Scientist: The target is the transcriptional regulator MraZ from a Chloroflexota bacterium: MDRGSAVFLGQYERTVDDKSRLAVPPELRSNLSAGAVLTRSFDSCLCIYPATKWEALAQAVDDLPEVRYEARVLARSLFGGAVPCDFDRQGRVVIPGFLREHAGIHGDVVMAGVCSHVEIWAKDAWLAERQKFDGEGQSLAEILLISGT

The starting minibinder is: DNEEALKNFRSDNFQKVPVALAVLLQEKVKKKAKKGDGGDDDDDVDRRIDRLIVLFEFFYEQFFTSKDTDAARFFAFLLRDLRRIRRRRRQ

Colleague: All the structures and binding outcomes here are predicted, not measured.

Scientist: Does R51L make this a better or a worse binder?

Colleague: A worse one, by prediction, so the parent stays. Binder Arg51, in helix 3, forms a salt bridge with target Asp63. Leucine lies against target Gln59, Ala60 and Asp63 but cannot pair with the charge, which may be the cost in this parent.

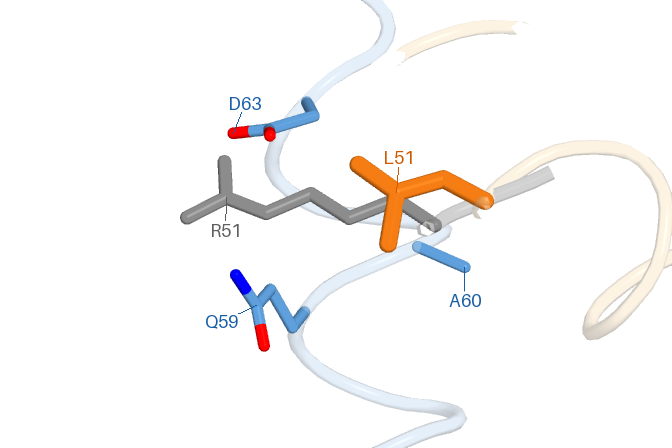
R51L beside target Gln59, Ala60 and Asp63, with the old side chain gray, the new one orange and target residues blue. Dashes in these pictures mark polar contacts in a single prediction; only those that persist from model to model count as bonds in the text.

Scientist: Does L21Y/R51I/F63M reduce affinity?

Colleague: Yes, predicted affinity falls sharply. In the parent, Leu21 touches target Glu70 and Leu74, Arg51 pairs with target Asp63, and Phe63 meets target Phe42. The new design cannot be placed reliably, and no single mutation can be blamed.

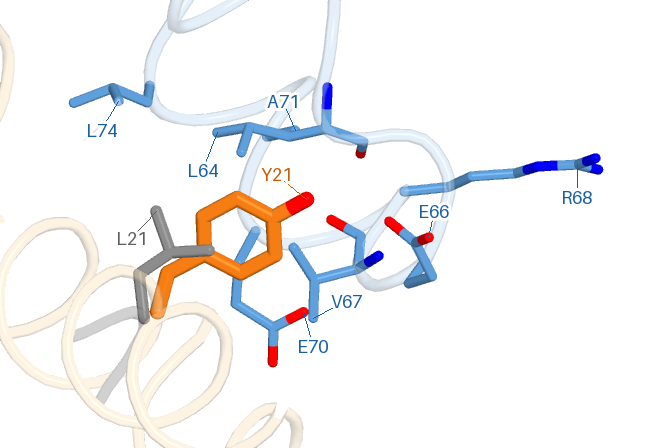
L21Y laid onto the parent's pose, near target Leu64, Glu70 and Leu74.

Scientist: Is T69F worth making?

Colleague: Not for binding; no change is expected. Binder Thr69, in helix 4, has no lasting contact. Phenylalanine reaches target Ile143, but that apparently adds little, and the parent stays.

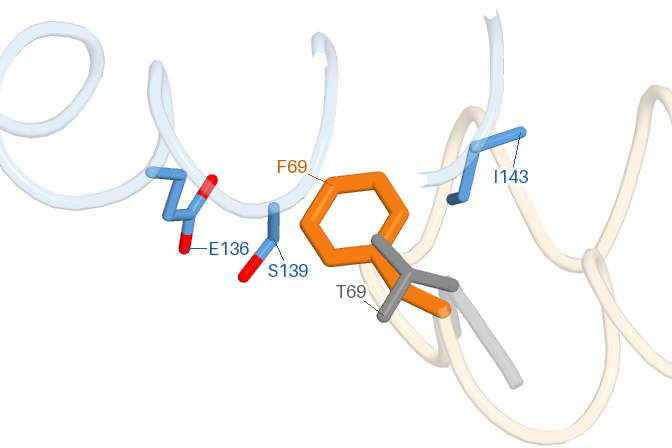
T69F near target Glu136, Ser139 and Ile143.

Scientist: Where does L25I/R51Y/F59Y stand against the parent?

Colleague: Far behind in predicted binding, with no dependable placement. Besides removing the Arg51 salt bridge, it alters binder Leu25, which touches target Leu64, and binder Phe59, which touches target Phe42 and Leu74. A hydroxyl may suit those oily neighbors poorly, but the effects cannot be separated.

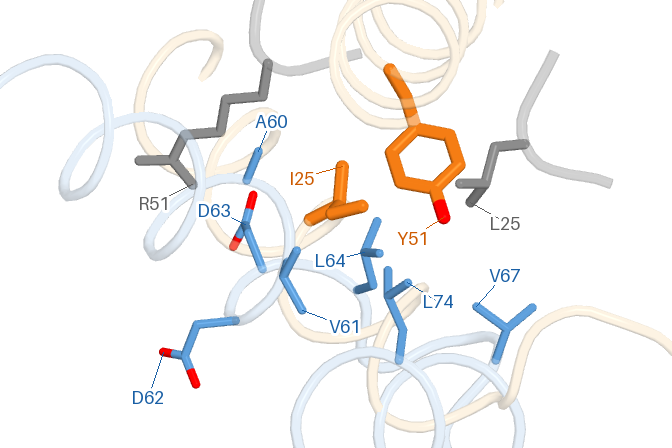
R51Y and L25I laid onto the parent's pose, near target Ala60, Asp63 and Leu64.

Scientist: Is the binder better or worse with F59G?

Colleague: Much worse, the prediction says, and how it would sit is uncertain. Glycine removes the ring that rests against target Phe42 and Leu74, and may also loosen the binder's helix 3.

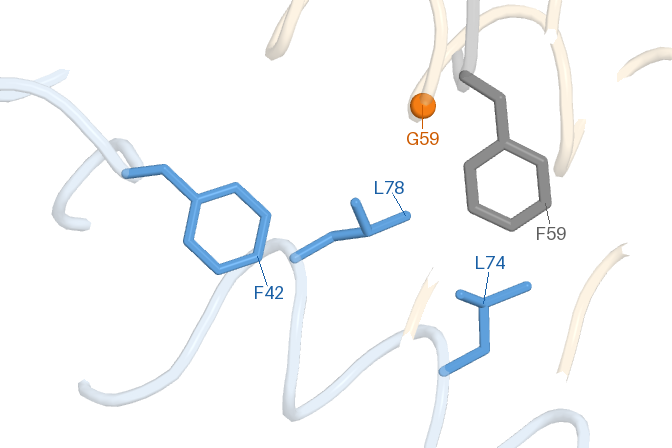
F59G near target Phe42, Leu74 and Leu78.

Scientist: Does F9H/L21F/R48K weaken binding?

Colleague: Yes, modelled binding drops greatly. The parent's loop residue Phe9 lies against target Arg40, Ser41, Phe42 and His102, its Leu21 meets target Glu70 and Leu74, and its Arg48 grazes target Asp63. Without a trustworthy complex, the cause stays open.

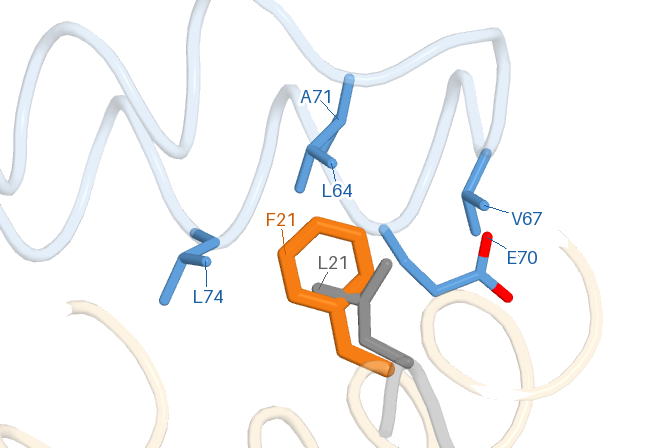
L21F near target Leu64, Glu70 and Leu74.

Scientist: Would V17H/R48L/E61Q be worthwhile?

Colleague: Probably not; binding is predicted to fall. Binder position 17 loses its packing against target Glu70, position 61 loses faint contacts with target Lys53, Ser116 and His117, and Leu48 only brushes target Leu64. A new salt bridge from binder Lys32 to target Glu66 apparently cannot compensate.

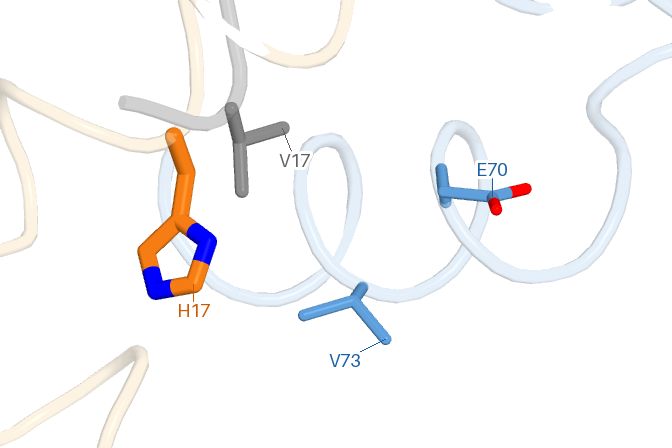
V17H near target Glu70 and Val73.

Scientist: How does L24Y compare with the parent?

Colleague: It is predicted to come out ahead, and becomes the parent. Binder Leu24, in helix 2, has no stable contact, whereas tyrosine reaches target Arg68. Aromatic rings pack well against arginine, which may explain the gain. Binder Leu55 also picks up target Leu64.

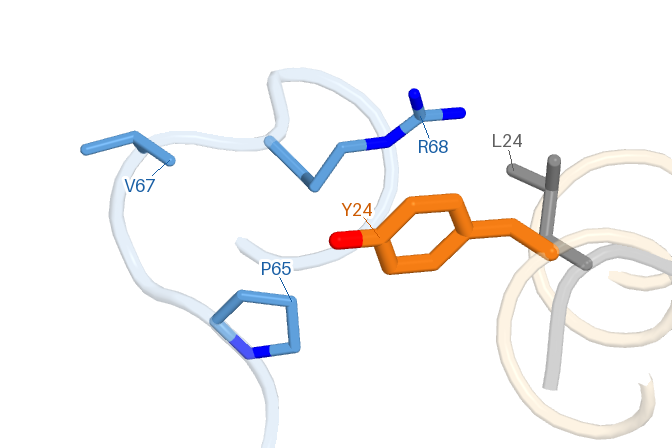
L24Y near target Pro65, Val67 and Arg68.

Scientist: Does F9L/R51S/F58W give a better or a worse binder?

Colleague: A far worse one, as modelled. Binder position 9 loses its contact, which in this parent is target Ser77. Binder Ser51 hydrogen-bonds to target Asp63, but the salt bridges from Arg51 and Arg47 both vanish. Binder Trp58 keeps much of the old packing and hydrogen-bonds to target Tyr49, so new hydrogen bonds do not guarantee a gain.

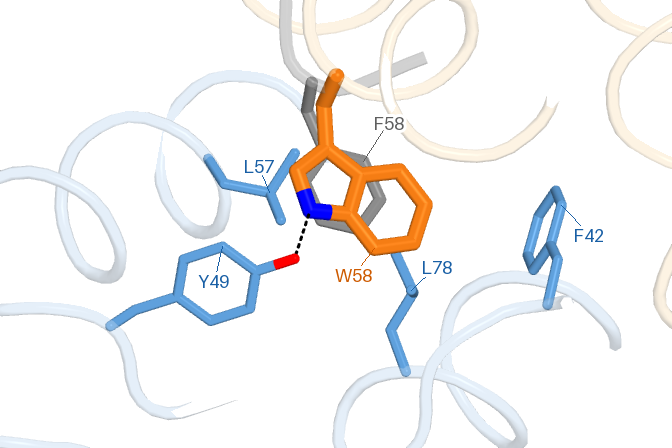
F58W near target Phe42, Tyr49, Leu57 and Leu78.

Scientist: Does L21F/R47Q/F58D lower affinity?

Colleague: Yes, a large drop is predicted, with no reliable binding arrangement. Binder Phe58 sits among target Phe42, Tyr49, Leu57 and Leu78, where aspartate's charge would probably be costly to bury. Enlarging binder Leu21 and removing Arg47's salt bridge could also contribute.

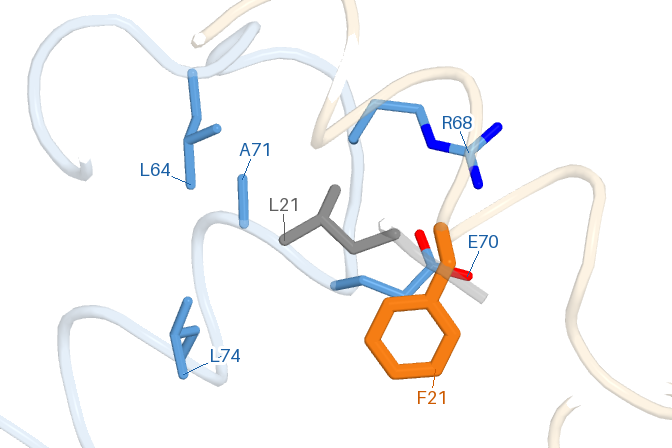
L21F laid onto the parent's pose, near target Glu70, Ala71 and Leu74.

Scientist: Is T69F worth it on the Tyr24 parent?

Colleague: Binding is expected to stay about level, so it is not kept. Unlike threonine, binder Phe69 touches target Glu142 and Ile146. However, binder Arg47 loses its salt bridge and binder Thr65 its hydrogen bond to target Glu119, perhaps an even trade.

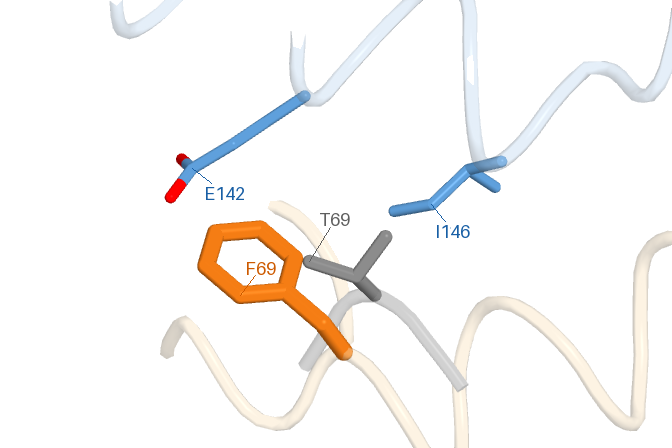
T69F near target Glu142 and Ile146.

Scientist: Where does R51L/S66A/T69F stand?

Colleague: Ahead in predicted binding, and all three mutations carry forward. Binder Leu51 keeps the packing but not the salt bridge, position 66 shifts from target Asp43 to Phe42, and binder Phe69 skims target Ile143. Binder Leu6 and Arg10 gain contacts with target His102. Since R51L alone hurts the starting design and T69F alone is neutral, alanine beside an aromatic ring is a tempting explanation, but no design isolates it.

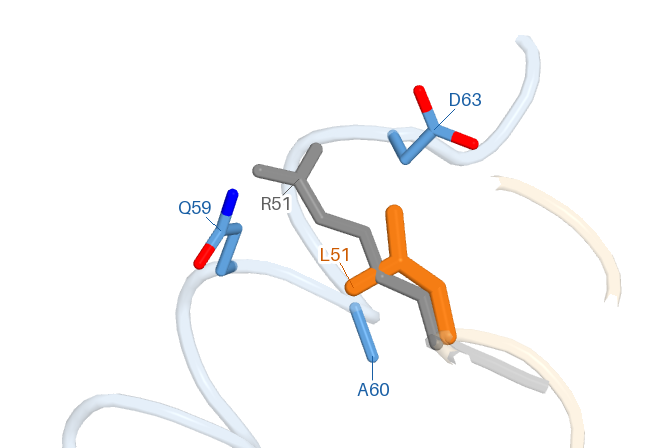
R51L near target Gln59, Ala60 and Asp63.

Scientist: Does L21V improve or worsen the binder?

Colleague: It is predicted to worsen it greatly. Binder Leu21 touches target Glu70, Ala71 and Leu74; valine touches Leu64, Glu70 and Leu74, while binder Leu55 loses target Leu64. These shifts hardly explain so large a drop. Valine's shorter, branched shape may fit poorly or strain helix 2.

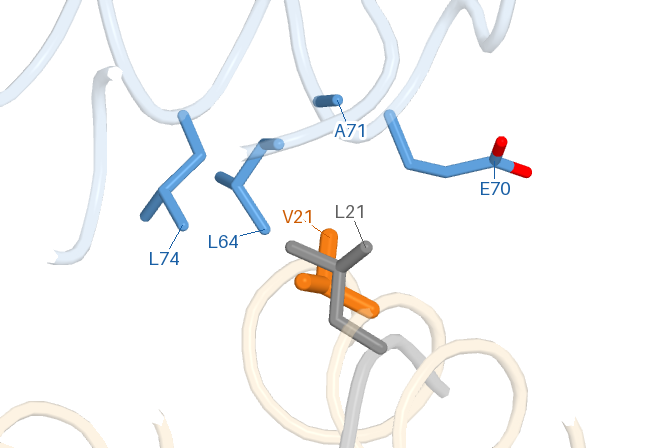
L21V near target Leu64, Glu70, Ala71 and Leu74.

Scientist: Does V17I/V54T/T65S reduce affinity?

Colleague: No, computed affinity is about the same, and the parent stays. Binder Ile17 adds target Val73 to its Glu70 contact, Thr54 loses target Ala60, and Ser65 gives up the hydrogen bond to target Glu119. These may cancel.

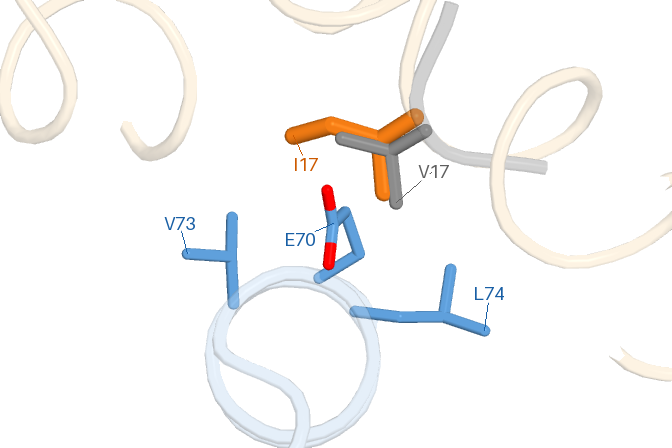
V17I near target Glu70, Val73 and Leu74.

Scientist: Is E4D/R47Q/R48Y worth trying?

Colleague: Probably not; weaker binding is expected. In this parent, Arg47 and Arg48 both form salt bridges with target Asp63, and neither replacement holds a contact. Binder position 4 makes no lasting contact either way, so the lost charge pairs are the likelier cause.

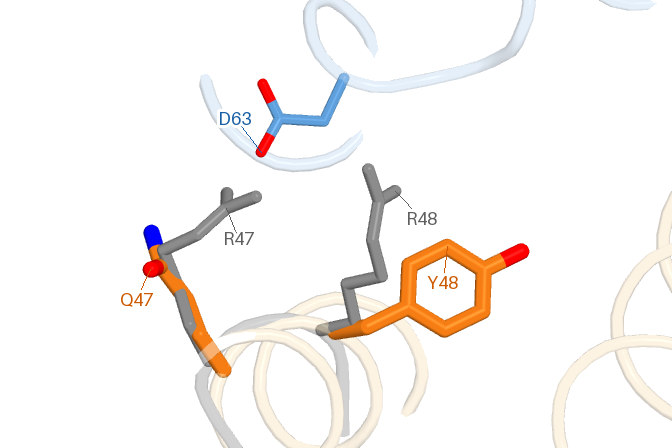
R48Y and R47Q near target Asp63.

Scientist: Where does K7Y/F9P/F77R land relative to the parent?

Colleague: Ahead, by prediction, so it is kept. Binder Lys7 has no stable contact, but Tyr7 makes backbone hydrogen bonds with target Arg40 and Ser77, lies against target Val73 and Arg76, and hydrogen-bonds to Arg76. Binder Pro9 keeps target Arg40 and Phe42 while losing Ser77 and Leu78, and binder position 77 lets go of target Thr149. Tyrosine may drive the gain, though it is never tested alone.

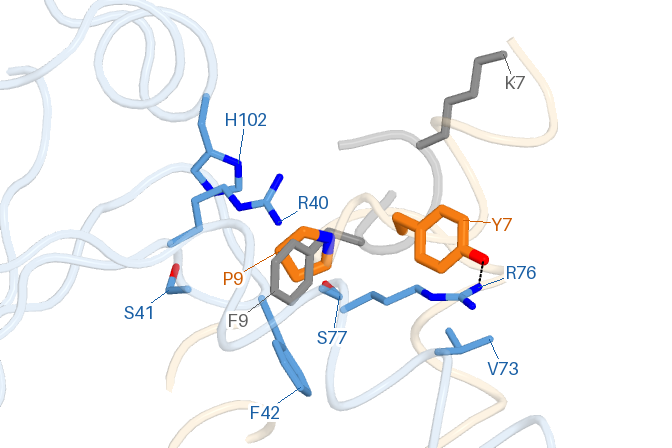
F9P and K7Y near target Arg40, Phe42, Val73, Arg76 and Ser77.

Scientist: Which design is best overall?

Colleague: The one carrying K7Y/F9P/L24Y/R51L/S66A/T69F/F77R. It is predicted to bind far better than the start, with a confidently modelled interface: DNEEALYNPRSDNFQKVPVALAVYLQEKVKKKAKKGDGGDDDDDVDRRIDLLIVLFEFFYEQFFTAKDFDAARFFARLLRDLRRIRRRRRQ

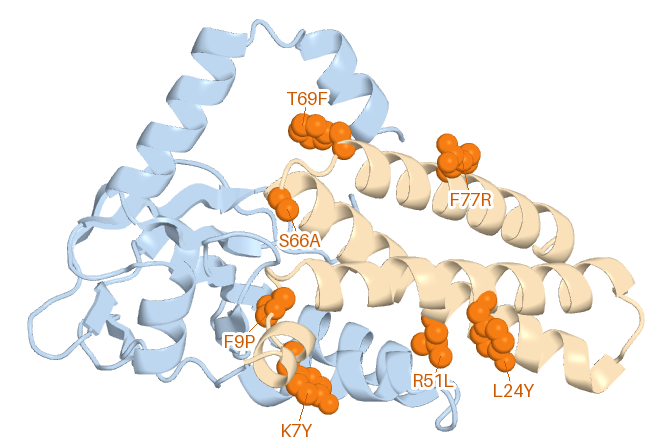
The final complex, with the target pale blue, the binder pale orange and side chains that differ from the start as orange spheres.

Scientist: What does this target want from a binder?

Colleague: The predictions favor a hydrophobic center on binder helices 2 and 3: leucine at 21 and phenylalanine at 58 and 59, covering target Leu57, Leu64, Leu74 and Leu78. Target Phe42 is a hub, surrounded by binder Pro9, Phe14, Pro18, Phe63 and Ala66, with binder Gln15 and Gln62 hydrogen-bonding to its backbone.

Around that center, they favor tyrosine at binder position 24 against target Arg68, probably tyrosine at 7 against target Arg76, and an arginine such as binder Arg47 paired with target Asp63. Leucine at binder position 51 is favored only in combination.

They argue most clearly against shrinking binder Phe59 to glycine or Leu21 to valine. Combined mutations also suggest avoiding aromatics at 21, a negative charge at 58, and the loss of every salt bridge to target Asp63.